A nanobody against a bacterial glutaredoxin domain

The nanobody covers a patch of a bacterial glutaredoxin domain-containing protein where beta strands meet a helix. Tyrosines and leucines offer a largely nonpolar surface, with charged residues around the rim. Nothing here has been tested at the bench: structures and binding effects alike are computed.

Target sequence: MKKVEVYYATYCPYSIKALKMLDEKGIEYKSYAIDDDEDKLREKLGEYYKIEGKVTVPQIIVDNKRIGGYDDIKKLDEEGRFDEIFLG

Starting nanobody: QVQLQESGGGLVQPGGSLRLSCAASGSVFSSSILGWYRQPPGKQREWVATINAIRITIYADSVKGRFAISRDNAKNTVYLQMNDLKPEDTAVYYCNAELGSQSSWGQGTQVTVSS

Predicted structure:
Amino acid sequence: MKKVEVYYATYCPYSIKALKMLDEKGIEYKSYAIDDDEDKLREKLGEYYKIEGKVTVPQIIVDNKRIGGYDDIKKLDEEGRFDEIFLG
Amino acid sequence: QVQLQESGGGLVQPGGSLRLSCAASGSVFSSSILGWYRQPPGKQREWVATINAIRITIYADSVKGRFAISRDNAKNTVYLQMNDLKPEDTAVYYCNAELGSQSSWGQGTQVTVSS
Repeated sequence: MKKVEVYYATYCPYSIKALKMLDEKGIEYKSYAIDDDEDKLREKLGEYYKIEGKVTVPQIIVDNKRIGGYDDIKKLDEEGRFDEIFLG
Repeated sequence: QVQLQESGGGLVQPGGSLRLSCAASGSVFSSSILGWYRQPPGKQREWVATINAIRITIYADSVKGRFAISRDNAKNTVYLQMNDLKPEDTAVYYCNAELGSQSSWGQGTQVTVSS
């Protein structure tokens, strides 16, 4: 089983959609709400994962590699690549 | 390959404090998700706290406000500061390091809270 981390904001619809999708697919993950320290945590995410431009949520990480946000995992699923990435 | 060694456990009175340390040997500590778990007498092991590679921390409800997890990547060490200890905190405490699919555990350190 791969290690999955999700950085999210509780008010963000795409964050909630991403968590719901992972739940429906039976993926175990650790999730981190950034609500209480958003500016600092977005900056740390950008620095650590080398994200150019605005750092959005959710950020989905699999085995220490950044996959992206909700649209990215949705696209992986539509392409039939979700299990390859998340279950391997 | 990664070995973990806990220390700092002991006997303490209710309301007291202890600081647990967990030293890692081997590779790639700074990218690991680190955690503390505990196994109370006669119970299953339970999660206590997690600190990830960017130092975001999360805690079990039972320890919020009393325990603090931290990491020192230069020393390859994770800490658990335990304050306002209660008899129900009595357990063997284990540290855990997760990197990718790999998970490593220490041997445990006993914490006993008793008057």

Numbering runs sequentially along each chain, not by an antibody scheme. At the start, the binder's CDR2 loop lies against target Y7, Y32, L41, L45 and Y48. CDR1 meets target E5 and K30, while E98 in CDR3 forms a salt bridge with target K3. Every substitution is in the binder, and each variant is made from and compared with the parent, the best design so far.

The first variant is I58G+G100P. Binder I58 rests on target Y32, and G100 grazes target K3, D63 and N64. Predicted affinity declines from the parent. No reliable pose emerges, and either the lost isoleucine contact or a stiffer CDR3 could be responsible.

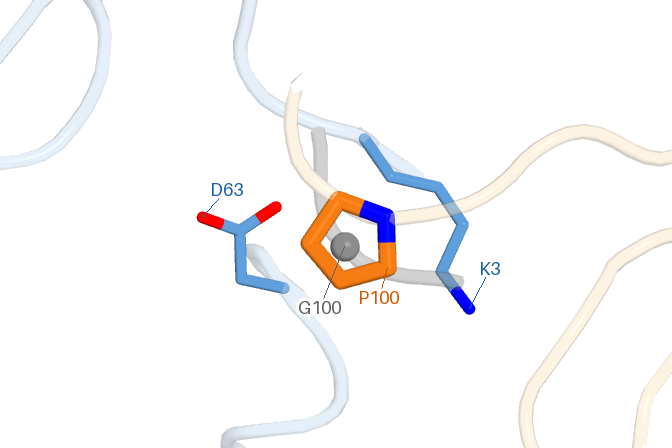
G100P near target K3 and D63, with the old side chain gray, the new one orange and target residues blue. Dashes in these pictures mark polar contacts in a single prediction; the text counts only contacts that most of the models share.

Next is S31Y+T50E+N52S. Binder S31 brushes target Y48 and N64, T50 brushes target K30 and Y32, and N52 hydrogen-bonds to target Y7 while leaning on Y32. This set is predicted to underperform the parent, and its placement is uncertain. Serine may be too short to reach Y7, though the other changes could matter as much.

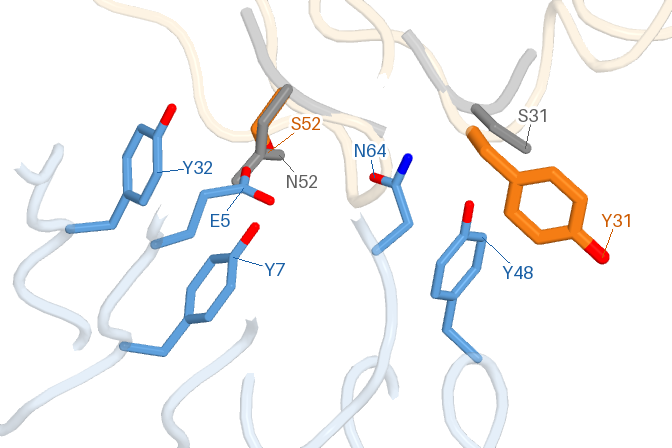
N52S and S31Y with target E5, Y7, Y32, Y48 and N64.

In I54A+L99A+S101L, the outgoing I54 nestles among target Y7, L45 and Y48, while L99 skims target N64 and S101 skims the target's N-terminus and D63. The variant seems, in the model, to bind less strongly than the parent. Without a dependable pose the cause is a guess, but alanine would leave much of that nonpolar pocket empty.

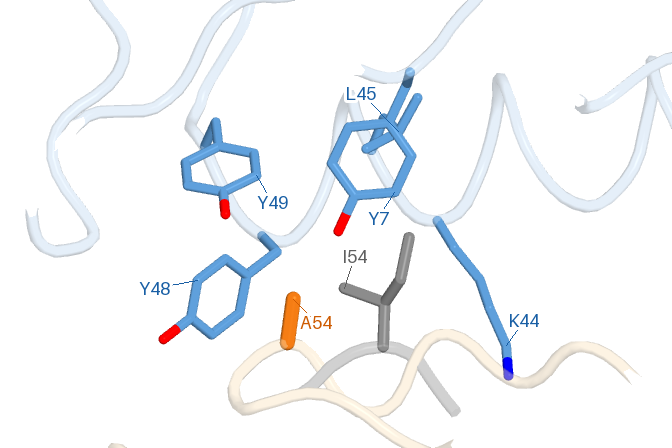
I54A among target Y7, K44, L45, Y48 and Y49.

I33S alone shortens a CDR1 side chain that lies against target E5 and K30. Expected affinity falls, and the model cannot place the binder with confidence. Serine probably lacks the reach to cover this part of the strands.

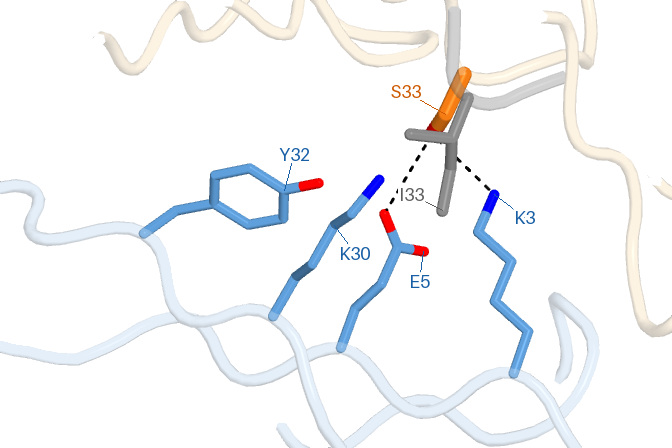
I33S beside target K3, E5, K30 and Y32.

A53V+R55E changes an alanine that sits on target Y48 and an arginine with no lasting contact. The pair is predicted to outperform the parent and is carried forward. V53 stays on Y48, and E55 just reaches target K44. Binder I54 also gains K44, binder S31 makes a backbone hydrogen bond to target N64, and T50 replaces I33 against target K30. Valine may cover the ring better, and glutamate should suit a nearby lysine, but their effects cannot be separated.

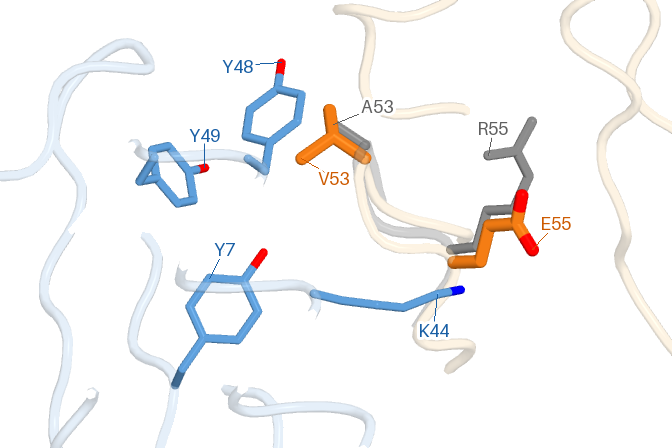
A53V and R55E with target Y7, K44, Y48 and Y49.

S31D replaces the serine whose backbone now bonds to target N64. The prediction is that this variant binds more strongly, so it becomes the parent. D31 hydrogen-bonds to target Y48, while a backbone bond from binder G100 to N64 disappears. A carboxylate is a good acceptor for a tyrosine hydroxyl, which likely explains the gain.

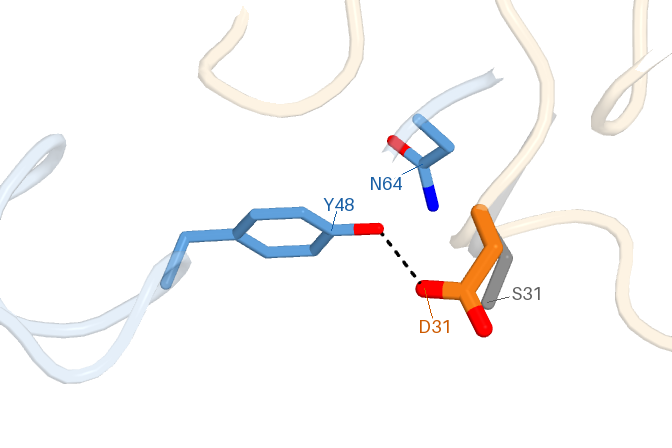
S31D with target Y48 and N64.

T50V+V53T swaps similarly shaped residues at binder positions touching target K30 and Y48, respectively. Predicted affinity drops far below the parent's, and no credible pose remains. With size nearly unchanged, polarity is the suspect: a hydroxyl may be unwelcome against Y48, or missed near K30.

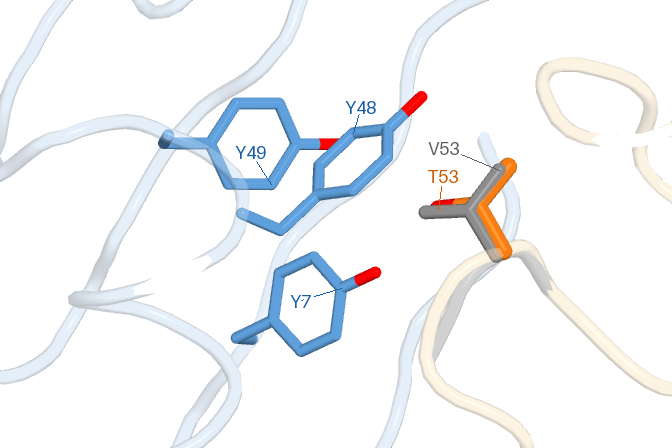
V53T near target Y7, Y48 and Y49.

N52Y alters the asparagine that hydrogen-bonds to target Y7 and fits against both Y7 and Y32. It falls far short of the parent in the prediction, with no settled placement. A bulky ring probably cannot fit between those tyrosines and preserve the bond.

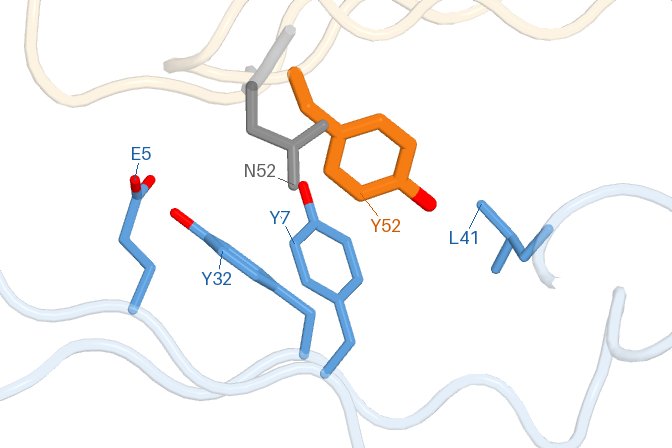
N52Y with target E5, Y7, Y32 and L41.

In V53F+I56L+S101E, the original valine contacts target Y48, the isoleucine contacts target Y7, Y32 and L41, and the serine grazes target K3 and D63. Modelled binding appears much weaker than the parent's. The pose is unresolved, so crowding at Y48 by phenylalanine is only one possible explanation.

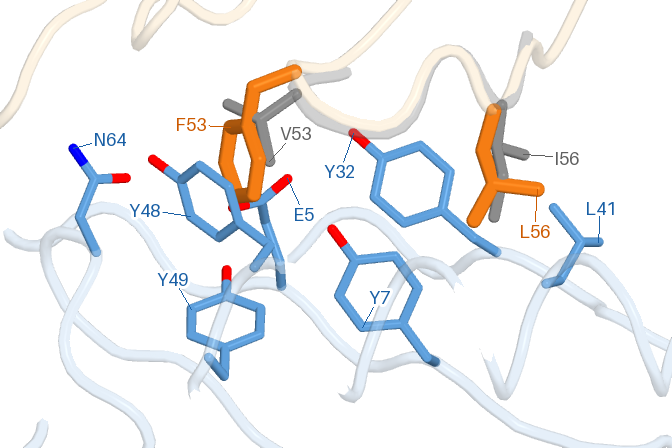
I56L and V53F with target E5, Y7, Y32, L41, Y48, Y49 and N64.

I58M puts a flexible chain in place of the branched one resting on target Y32. Computed affinity declines. M58 only brushes Y32, and although binder E55 gains a salt bridge to target K44, binder I33, T50 and N52 lose their packing against target E5, K30 and Y7, respectively. In this parent, isoleucine seems to help seat the binder on the strands.

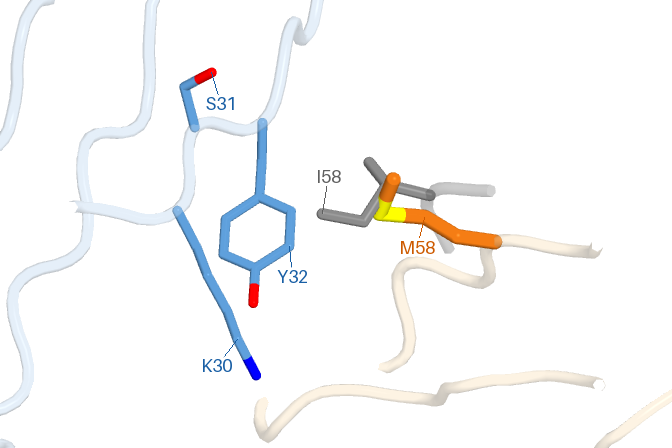
I58M beside target K30, S31 and Y32.

I54F+G100E+S101D changes the isoleucine held by target Y7, K44, L45 and Y48, plus CDR3 residues that skim target K3 and D63. The set is expected to underperform the parent. F54 adds target Y49, E100 grazes target K3 and N64, and D101 has no stable partner. Meanwhile, binder D31 loses its bond to Y48, and I33 and N52 lose packing on target E5 and Y7. The larger ring may push its neighbors out of position, though the new acids could also contribute.

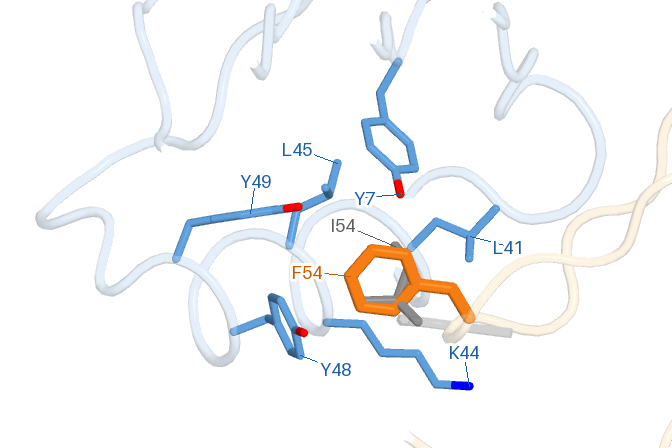
I54F among target Y7, L41, K44, L45, Y48 and Y49.

I58G+G100A removes the side chain on target Y32 and adds a methyl group near target K3 and D63. This variant looks to be a weaker binder than the parent in the model. G58 makes no lasting contact, and A100 brushes target K3 and N64. The same salt bridge appears and the same packing vanishes as with I58M, which suggests position 58 is the cause.

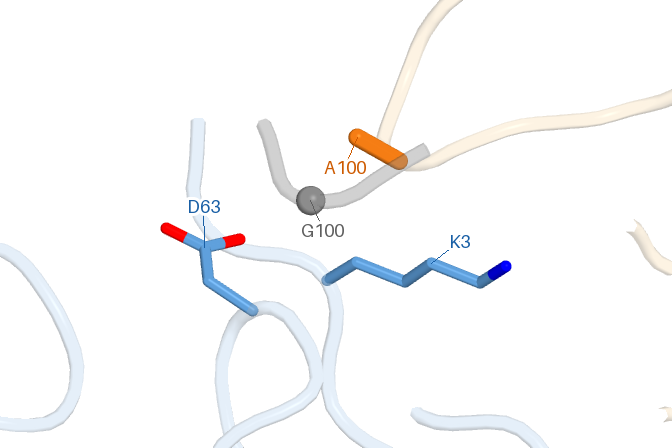
G100A near target K3 and D63.

I33K+I56F+S103H follows. Binder I33 touches target E5, I56 touches target Y7, Y32 and L41, and S103 has no regular contact. Predicted affinity improves, making this the parent. The pose shifts: F56 lies on Y32 and L41, and binder E55 settles against target K44 with a salt bridge. Binder T50 leaves target K30, and N52 loses its packing on Y7 and Y32. H103 remains free, while K33 sits near the like-charged target K30. The aromatic contact and salt bridge plausibly outweigh these costs, but no substitution is isolated.

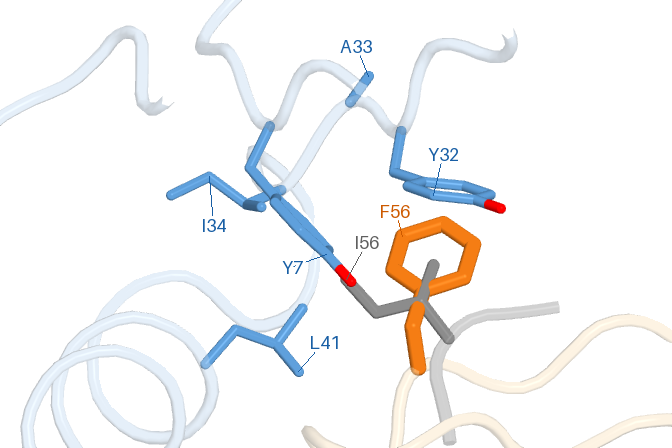
I56F with target Y7, Y32, A33, I34 and L41.

E55R+G100R replaces a glutamate now salt-bridged to target K40 and K44, and a glycine with no steady partner. The pair is predicted to do far worse than the parent and yields no trustworthy pose. Arginine was present at 55 in the starting design, but here it would remove the salt bridges and face lysines with a positive charge.

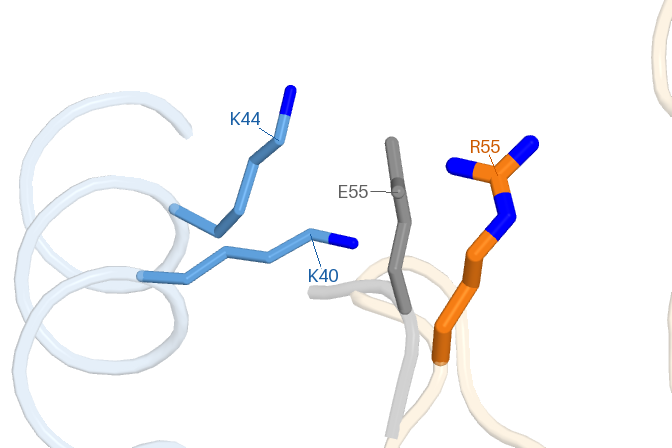
E55R with target K40 and K44.

In S30R+I58M+G100R, binder S30 barely reaches target Y48, I58 now only grazes target Y32, and G100 is free. The model suggests stronger binding, and all three substitutions are kept. R30 lies against Y48, M58 still grazes Y32, and R100 finds no stable contact. Arginine covering the tyrosine ring is the likeliest benefit, while methionine may be tolerated now because the shifted pose relies less on position 58. Keeping G100R also points to E55R as the previous variant's problem.

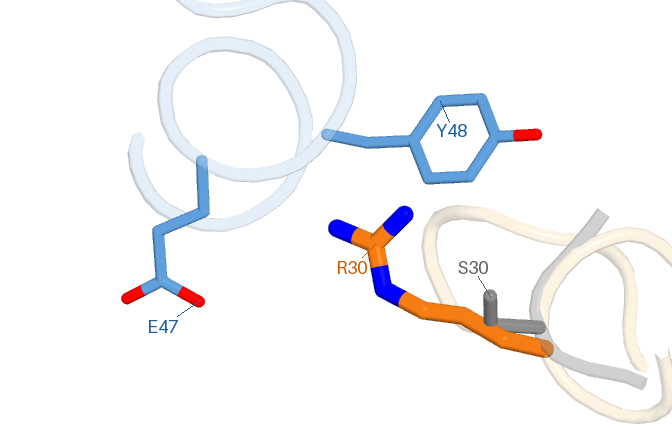
S30R near target E47 and Y48.

D31L+N52D+F56Y changes the binder's hydrogen-bond partners for target Y48 and Y7, along with the ring on target Y32 and L41. Expected affinity is lower than the parent's. D52 keeps the Y7 bond, and Y56 extends to target A33 and I34, hydrogen-bonding to the A33 backbone. However, L31 only skims Y48, and binder R30 slips off it. The weakened hold on Y48 probably outweighs the additions.

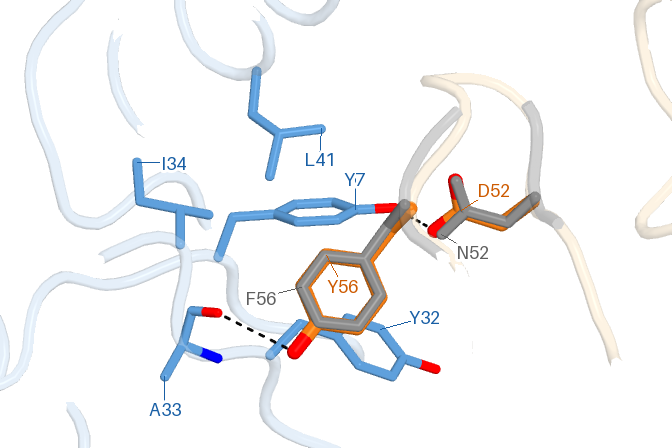
F56Y and N52D with target Y7, Y32, A33, I34 and L41.

R30K+F56Y alters the arginine on target Y48 and the phenylalanine on target Y32 and L41. It roughly matches the parent in the prediction, so the parent stays. Y56 again bonds to the backbone of target A33, but the binder's new K30 only brushes Y48. A gain and a loss may cancel, or both may be small.

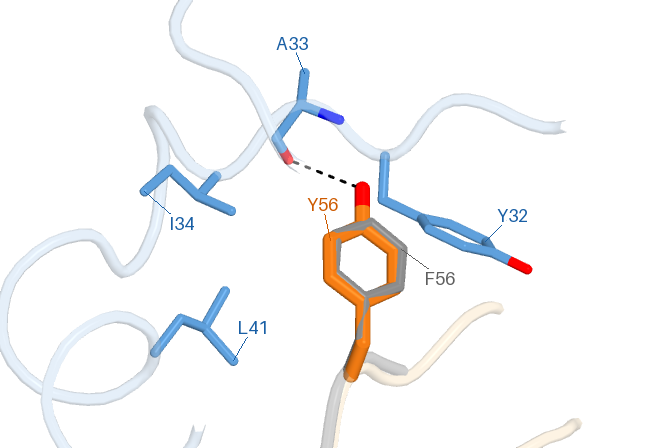
F56Y with target Y32, A33, I34 and L41.

N52Y+V53P+F56M replaces the residues that bond to target Y7, rest on target Y48, and cover target Y32 and L41, respectively. The variant is predicted to bind far less strongly, and its pose is undetermined. N52Y was very costly alone in an earlier parent and may suffice here, though proline could also distort CDR2.

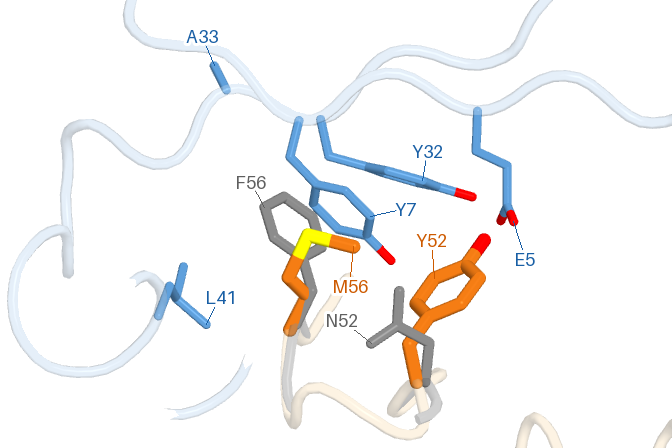
F56M and N52Y, laid onto the earlier design's pose, with target E5, Y7, Y32, A33 and L41.

The best design overall carries S30R+S31D+I33K+A53V+R55E+I56F+I58M+G100R+S103H. It is predicted to bind far better than the starting nanobody, with a confidently modelled interface.

Final nanobody: QVQLQESGGGLVQPGGSLRLSCAASGSVFRDSKLGWYRQPPGKQREWVATINVIEFTMYADSVKGRFAISRDNAKNTVYLQMNDLKPEDTAVYYCNAELRSQHSWGQGTQVTVSS

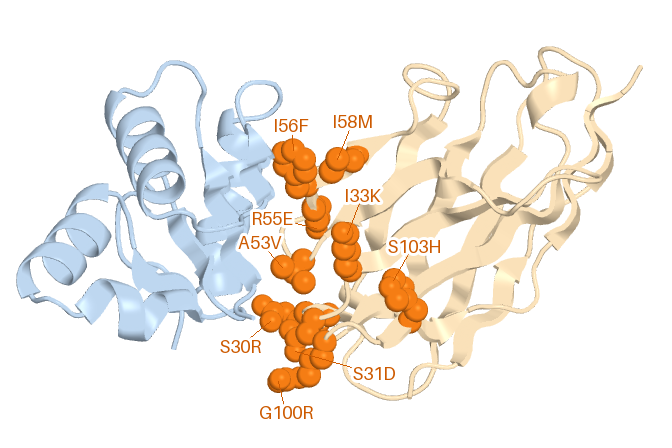
The final complex, with the target pale blue, the binder pale orange and side chains that differ from the start as orange spheres.

The predictions favor an interface carried by CDR2 and supported by CDR1. Target Y48 is best surrounded by a long arginine at binder position 30, a hydrogen-bonding aspartate at 31 and a compact valine at 53. Isoleucine at 54 suits the pocket formed by target Y7, K44, L45, Y48 and Y49. Asparagine at 52 supplies the bond to Y7, glutamate at 55 complements target K40 and K44, and phenylalanine or perhaps tyrosine at 56 covers target Y32 and L41. Of the retained substitutions, only S31D was tested alone with a predicted gain, and contacts reveal no benefit from R100 or H103.

The predictions argue against a bulky ring at 52, serine at 33 and, less directly, a positive charge at 55, a resized side chain at 54 or anything that loosens the hold on target Y48. Position 58 appears to depend on the pose, favoring isoleucine when it rests firmly on target Y32.